# Changing a minibinder against a D-isomer specific 2-hydroxyacid dehydrogenase

The target is a D-isomer specific 2-hydroxyacid dehydrogenase from leotiomyceta.

Target sequence: MARAGYDNIDVVACTARNILVSNCPEVVDDATADTAVFLILAALRGFNNGIMSIRNRTWTGHVPPGPLGHDPQGKTLGILGLGGIGINLKKKMEMFGMKVIYHNRSPSVLSDGAEYVSFDELLAKSDVLSLNLPLNVNTRNIISTGEFEKMKDGIVIVNTARGGVLDEDALVKALDSGKVLSVGLDVYQSEPDIHPGLLSNPHVCMLPHMGTSTVETKTKMEECTISNVRSGILTGRLVTLVPEQSKLESVPTR

Starting binder: HRRLDSFDILVVFPPDEDSPPEVVFIRFIRDDDGRLKLEFDAKADPEFAERIRKLVREVIEEVN

Here is the predicted structure of the unmutated complex.
């Protein structure tokens, strides 16, 4: 099961110190999935190249620069890491006519009807691959040279999760060879430094890690925080306590 | 002891790179009179953190 944004927190140490932890599930799902929708379309259609051609004054007004793009309709979206954001993205891209498959370490009980496949099947069948994994020792560079070799020629890849799950040296080589058609990135291995091979490649659409940057999402974060604070003070329990702490006794109140 | 001398909450928001995630740490300390005192720390956008801090303080004032 993909965890919602607290993979870097030592919950065991927090429990030992009587620190209650909340990850505020679902509050970022819409904004992050919307960003992935944008990146999927931008990578399929070459929107970055189009935008830059106007700003660089290289568009002559007769034809769009670069090769023809690709429609999403009828294509397979593979989601690596189907959690709250992944399910949100699935629903949105199904409205664009995509078929959705996914891989987690085990089938998700909340898959919303998405087809579970093995990791190798995910790589082999995806026309667009969305990375939605947390970063840990098991997921660092999980998409690298060997994985690119198993992918369809001309695959599109998007990453709104963590830069460290995608080997950027290998990605640049896969882009240069044409194995990967294009990518959409909101996250990078060495932020804010951008790999030169990505920065110079017109098939790379890049955002500056802005997937949750909306007024509405920040408001939801504030509301979730206050709800948990109020509940903790009044009842000794959090509204959205992380599951790892679900067996804790209530913290005594007055 | 029926109540804690302190009560701690860590609220975690999704990480935005290899750096630590945005977090808000809130400690409530009951003094000898039973009133809640607030200790607040954050690694997050300063305007967001300050908005949270003010809202948490309002909750404390309501409870006291």
């Amino acid at each position: 099961m993909a965890r919602a944004g607290y993979d870097n927190i030592d919950v065991v140490a927090c429990t030992a110190r009587n620190i209650l932890v909340s990850n505020c599930p679902e509050v970022v799902d819409d904004a992050t999935a919307d960003t992935a929708v944008f990146l999927i379309l931008a990578a399929l259609r070459g929107f970055n190249n189009g935008i830059m051609s106007i700003r660089n004054r290289t568009w002559t007004g007769h034809v769009p620069p670069g090769p023809l793009g690709h429609d999403p309709q009828g294509k397979t979206l593979g989601i690596l890491g189907l959690g709250g954001i992944g399910i949100n993205l699935k629903k949105k891209m199904e409205m664009f006519g995509m078929k959705v498959i996914y891989h987690n370490r085990s089938p998700s009980v909340l898959s919303d009807g998405a087809e579970y496949v093995s990791f190798d099947e995910l790589l082999a069948k995806s026309d667009v691959l969305s990375l939605n994994l947390p970063l840990n020792v098991n997921t660092r560079n999980i998409i690298s040279t060997g994985e690119f070799e198993k992918m369809k020629d001309g695959i599109v890849i998007v990453n709104t999760a963590r830069g460290g799950v995608l080997d950027e040296d290998a990605l640049v080589k896969a882009l240069d060879s044409g194995k990967v058609l294009s990518v959409g990135l909101d996250v990078y291995q060495s932020e804010p430094d951008i790999h030169p091979g990505l920065l110079s490649n017109p098939h790379v659409c890049m955002l500056p890690h802005m997937g949750t940057s909306t007024v509405e999402t920040k408001t939801k974060m504030e509301e979730c925080t206050i709800s948990n604070v109020r509940s903790g003070i009044l009842t000794g329990r959090l509204v959205t306590l992380v599951p790892e702490q679900s067996k804790l006794e209530s913290v005594p109140t007055r | 002891h029926r109540r804690l001398d302190s009560f701690d909450i860590l609220v975690v928001f999704p990480p935005d790179e290899d750096s630590p995630p945005e977090v808000v740490f809130i400690r409530f300390i009951r003094d000898d009179d039973g009133r809640l005192k607030l200790e607040f720390d954050a690694k997050a956008d300063p305007e967001f953190a300050e908005r949270i801090r003010k809202l948490v303080r309002e909750v404390i004032e309501e409870v006291n």

All structures and binding effects here are computed predictions, not experimental findings.

## Round 1: V23L

Does a longer side chain in the binder's second strand improve on the parent sequence, the best design so far?

Result: The change is predicted to be neutral. Leucine, like valine, only grazes target Ile9, so Val23 stays.

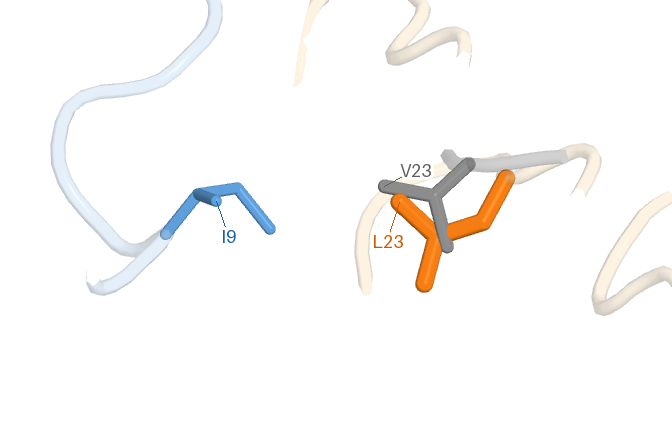
V23L beside target Ile9, with the old side chain gray, the new one orange and target residues blue. These views use one predicted model apiece and draw its polar contacts as dashes; the discussion ignores those that don't recur across predictions.

## Round 2: I26Q

What does a polar side chain do farther along that strand?

Result: Predicted binding is sharply reduced. Ile26 lightly touches target Thr225 and Val229, while the glutamine variant cannot be placed reliably. Isoleucine may support the binder's own fold, and it is kept.

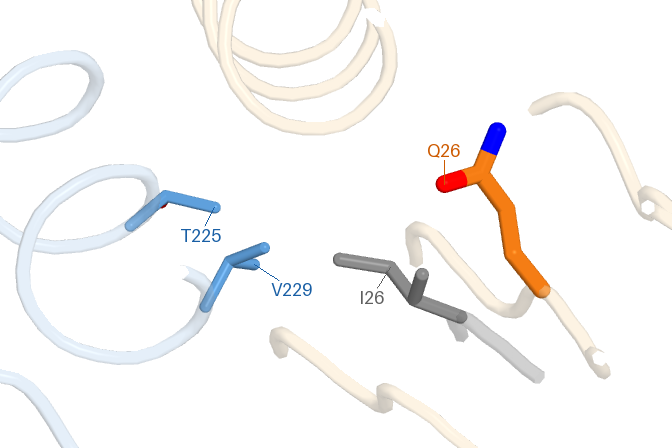
I26Q overlaid on the parent's pose, near target Thr225 and Val229.

## Round 3: R51Q

How much does this charge on the binder's helix matter?

Result: Predicted binding is unchanged. Glutamine loses the salt bridge to target Glu222 but still rests against it. Elsewhere, binder Asp18 pairs with target Arg140 and two packing contacts lapse, possibly balancing out. Arg51 remains.

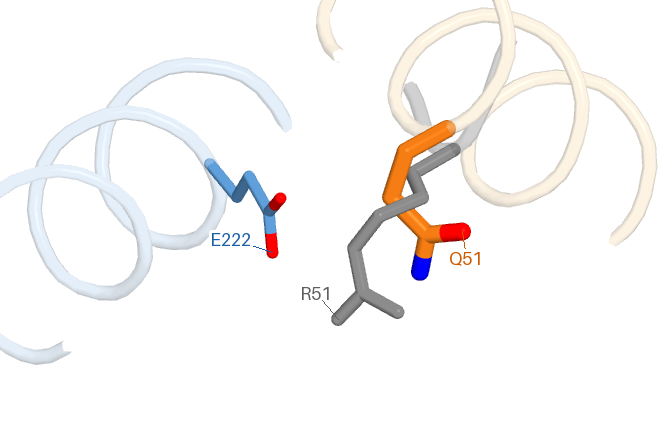
R51Q next to target Glu222.

## Round 4: D8E

What follows from lengthening an acid in the binder's first strand?

Result: A neutral effect is predicted, and Asp8 stays. Both residues lean on target Ile19 and hydrogen-bond to target Leu20 through the backbone, which either can do equally well.

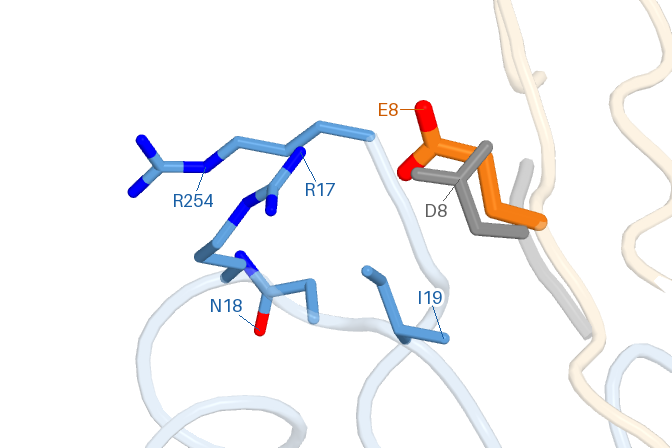
D8E among target Arg17, Asn18, Ile19 and Arg254.

## Round 5: E17I and L55R

How does the binder fare with a loop acid made hydrophobic and a helix leucine made basic?

Result: The pair is predicted to be beneficial and enters the parent sequence. Arg55 preserves leucine's packing on target Ile226 and adds a salt bridge to target Glu222. Ile17 has no lasting contact, whereas Glu17 brushed target Arg162. The new bridge is a plausible cause, but neither change is tested alone.

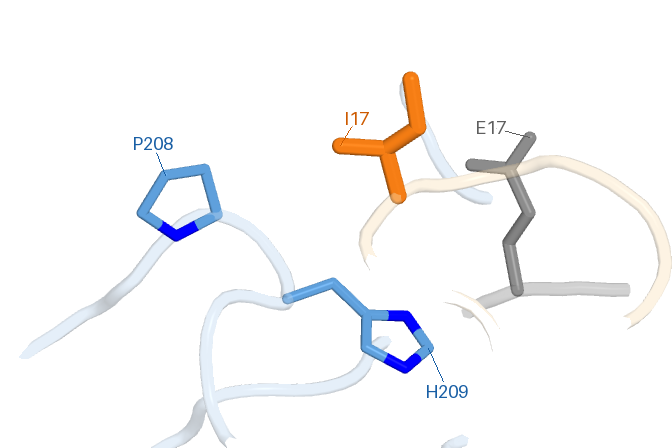
E17I near target Pro208 and His209, with the old binder overlaid on the new pose.

## Round 6: R3N

What happens when an arginine near the binder's N-terminus becomes asparagine?

Result: Predicted binding is unchanged. Arg3 lies against target Arg254, while asparagine finds no steady partner. That contact between like charges seems to contribute little. Arg3 is retained.

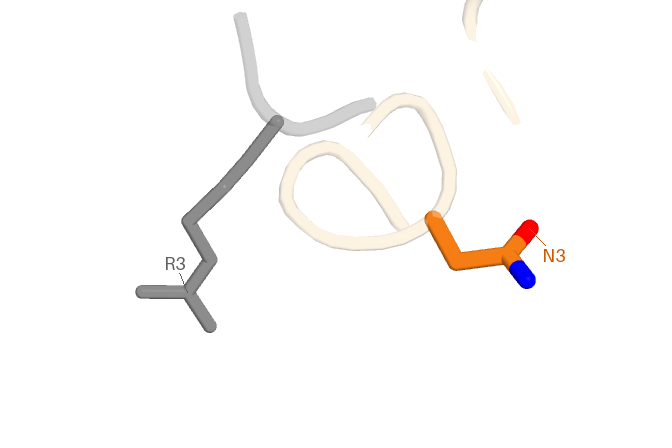
R3N with the old binder overlaid on the new pose and no target residue close enough to draw.

## Round 7: I17A

Does size matter at binder loop position 17?

Result: Trimming it is predicted to be neutral. Alanine settles against target Arg162, where isoleucine had no stable contact. Bulk appears unnecessary here, though Ile17 carries forward.

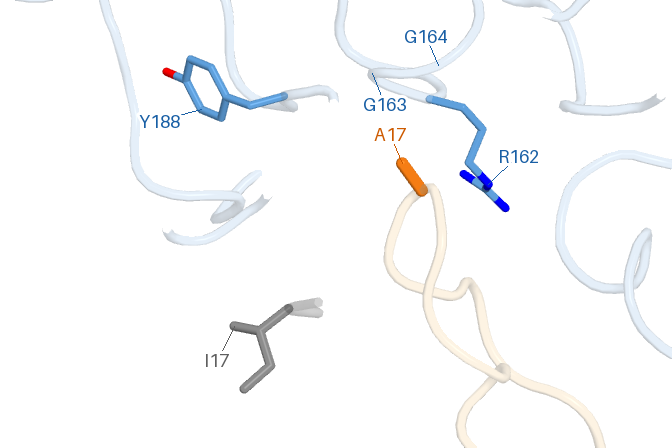
I17A near target Arg162, Gly163, Gly164 and Tyr188, with the old binder overlaid on the new pose.

## Round 8: I52F

What does an aromatic ring do at this position in the binder's helix?

Result: It is predicted to be strongly deleterious. Ile52 fits against target Glu222 and Thr225, but phenylalanine yields no dependable pose. The ring is probably too large for the space between the helices, and Ile52 stays.

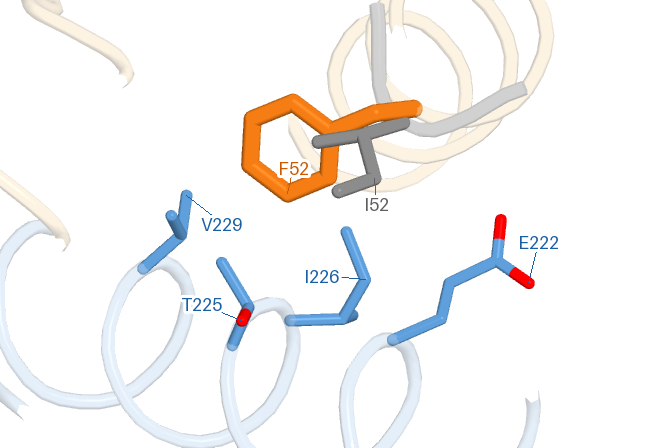
I52F beside target Glu222, Thr225, Ile226 and Val229.

## Round 9: L10K and L36S

What if leucines in the binder's first and third strands both become polar?

Result: Predicted binding is reduced, so both leucines remain. Lys10 keeps the backbone bonds to target Leu20 and Ser22 but trades packing on target Ile9 and Val21 for Cys14. Ser36 loses leucine's contact with target Ile233. Binder Ile9 also leaves target Val229, while binder Val63 gains target Leu234. Lost hydrophobic packing is a likely cause, though neither change can be singled out.

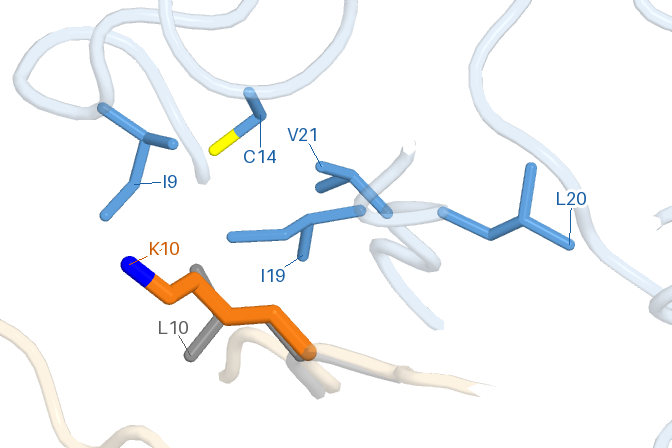
L10K among target Ile9, Cys14, Ile19, Leu20 and Val21.

## Round 10: V12I and E62V

How does enlarging a strand valine combine with replacing a helix acid?

Result: Together they are predicted to be neutral, and neither is adopted. Ile12 keeps valine's contacts with target Tyr6, Ile9 and Ser22 and adds Val21. Val62 gives up the salt bridge to target Arg230. These effects may cancel, or both may be small.

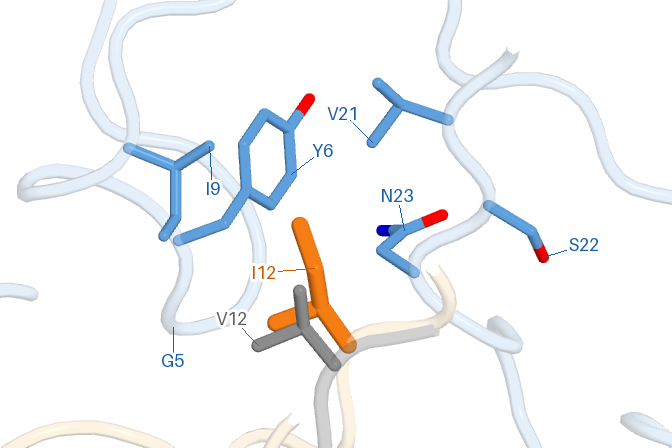
V12I near target Gly5, Tyr6, Ile9, Val21, Ser22 and Asn23.

## Round 11: P20E

What comes of replacing this binder loop proline with glutamate?

Result: Predicted binding is improved, and Glu20 joins the parent sequence. Proline had no steady contact, and glutamate only skims target Asn8. However, binder Ser19 gains a backbone hydrogen bond to Asn8, binder Pro21 meets target Ile9, and binder Asp5 meets target Arg254. The benefit may come from letting the loop resettle.

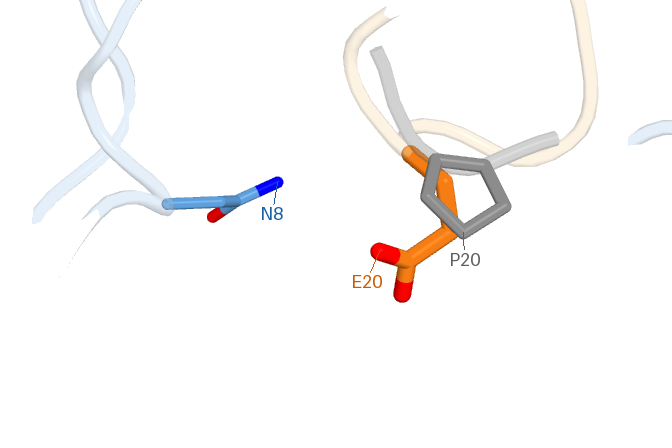
P20E beside target Asn8.

## Round 12: L10M

How does methionine compare with leucine in the binder's first strand?

Result: Predicted binding is unchanged, and Leu10 stays. Methionine preserves the backbone bonds and the packing on target Ile9, and also reaches target Cys14. Either hydrophobic side chain seems to suit this patch.

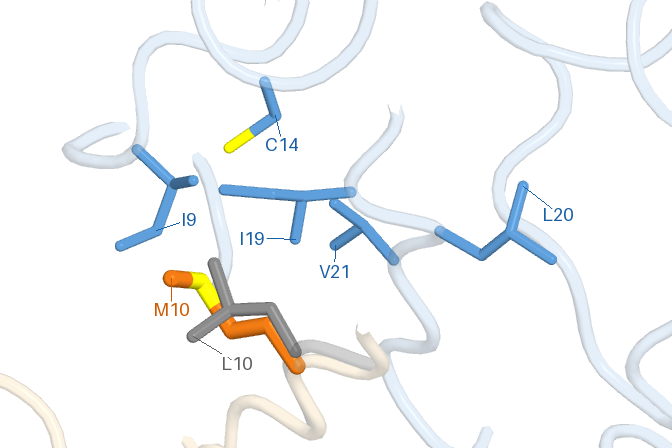
L10M among target Ile9, Cys14, Ile19, Leu20 and Val21.

## Round 13: P15E

What does glutamate do in place of this earlier loop proline?

Result: The change is predicted to be beneficial and is carried forward. Pro15 rested on target Arg162, with a backbone hydrogen bond to target His209. Glu15 hydrogen-bonds to both His209 and target Thr212, packing against the latter. Binder Pro14 gains a backbone bond to Arg162, while binder Ser19 loses its bond to target Asn8. A carboxylate probably suits this polar site because it can accept several hydrogen bonds.

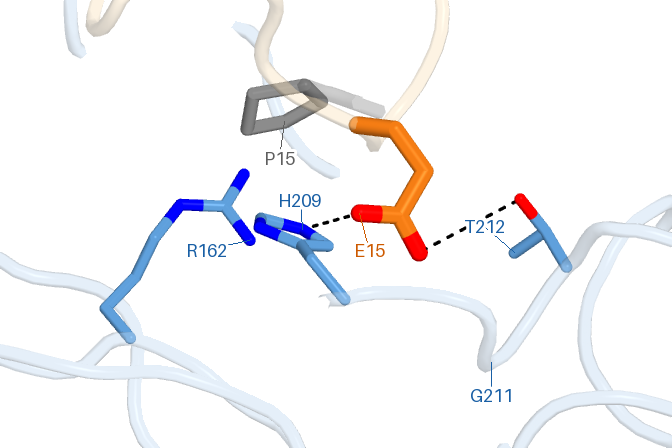
P15E near target Arg162, His209, Gly211 and Thr212.

## Round 14: S19P

How does the same loop respond to a new proline?

Result: Predicted binding is greatly reduced, so Ser19 remains. Serine grazes target Glu191, whereas proline makes a backbone hydrogen bond to target Asn8, which binder Pro21 no longer touches. Other contacts are gained, so the contacts do not explain the drop. Proline may strain the loop.

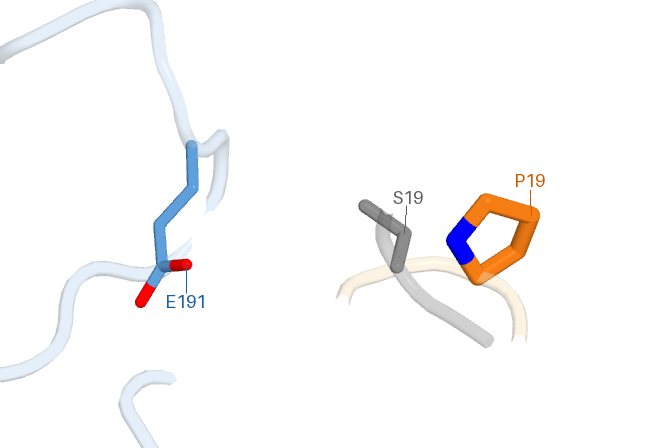
S19P near target Glu191.

## Round 15: V24Q

What happens when this valine in the binder's second strand becomes glutamine?

Result: A strongly deleterious effect is predicted, and Val24 is kept. Valine just reaches target Thr225. Glutamine hydrogen-bonds to it, but the binder shifts. Despite some new contacts, binder Val12 leaves target Tyr6 and Ile9, and binder Pro14 leaves target Val28. The longer, polar side chain seems to disturb the wider fit.

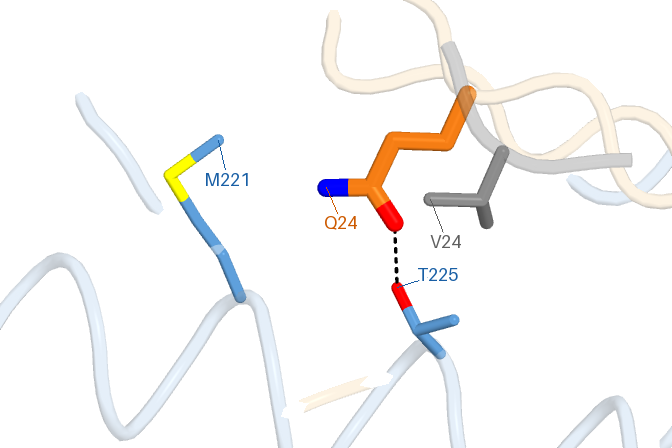
V24Q beside target Met221 and Thr225.

## The resulting design

The best design combines P15E, E17I, P20E and L55R, and its predicted binding is much improved over the start.

Final binder: HRRLDSFDILVVFPEDIDSEPEVVFIRFIRDDDGRLKLEFDAKADPEFAERIRKRVREVIEEVN

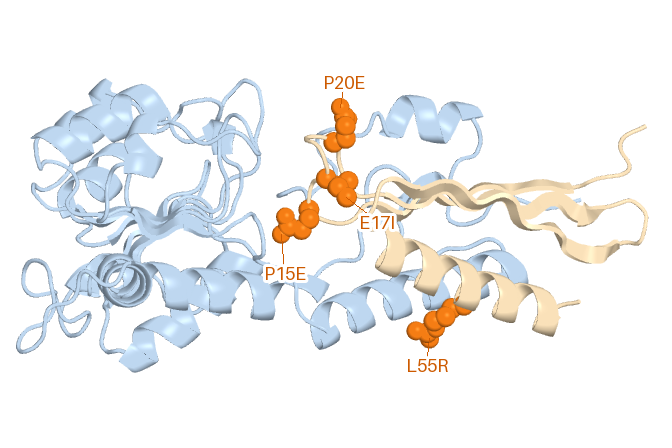
The whole final complex, with the target pale blue, the binder pale orange and changed side chains as orange spheres.

## What this target wants

The predictions favor a strand whose positions 8, 10 and 12 pair through the backbone with target Leu20 and Ser22, with hydrophobic side chains at 10 and 12 covering target Ile9. Binder Phe7, Ile9, Phe28, Leu36, Val56 and Val63 form a nonpolar surface against target Val229 and Ile233, while binder Phe13 and Phe48 meet target Met221.

The best-ranked design also places Arg55 by target Glu222, Glu15 by target His209 and Thr212, and glutamate instead of proline at 20. Binder positions 3, 8, 17, 23 and 51 tolerate the alternatives tried.

The predictions argue against glutamine at binder positions 24 or 26, phenylalanine at 52, proline at 19, and making 10 and 36 polar together.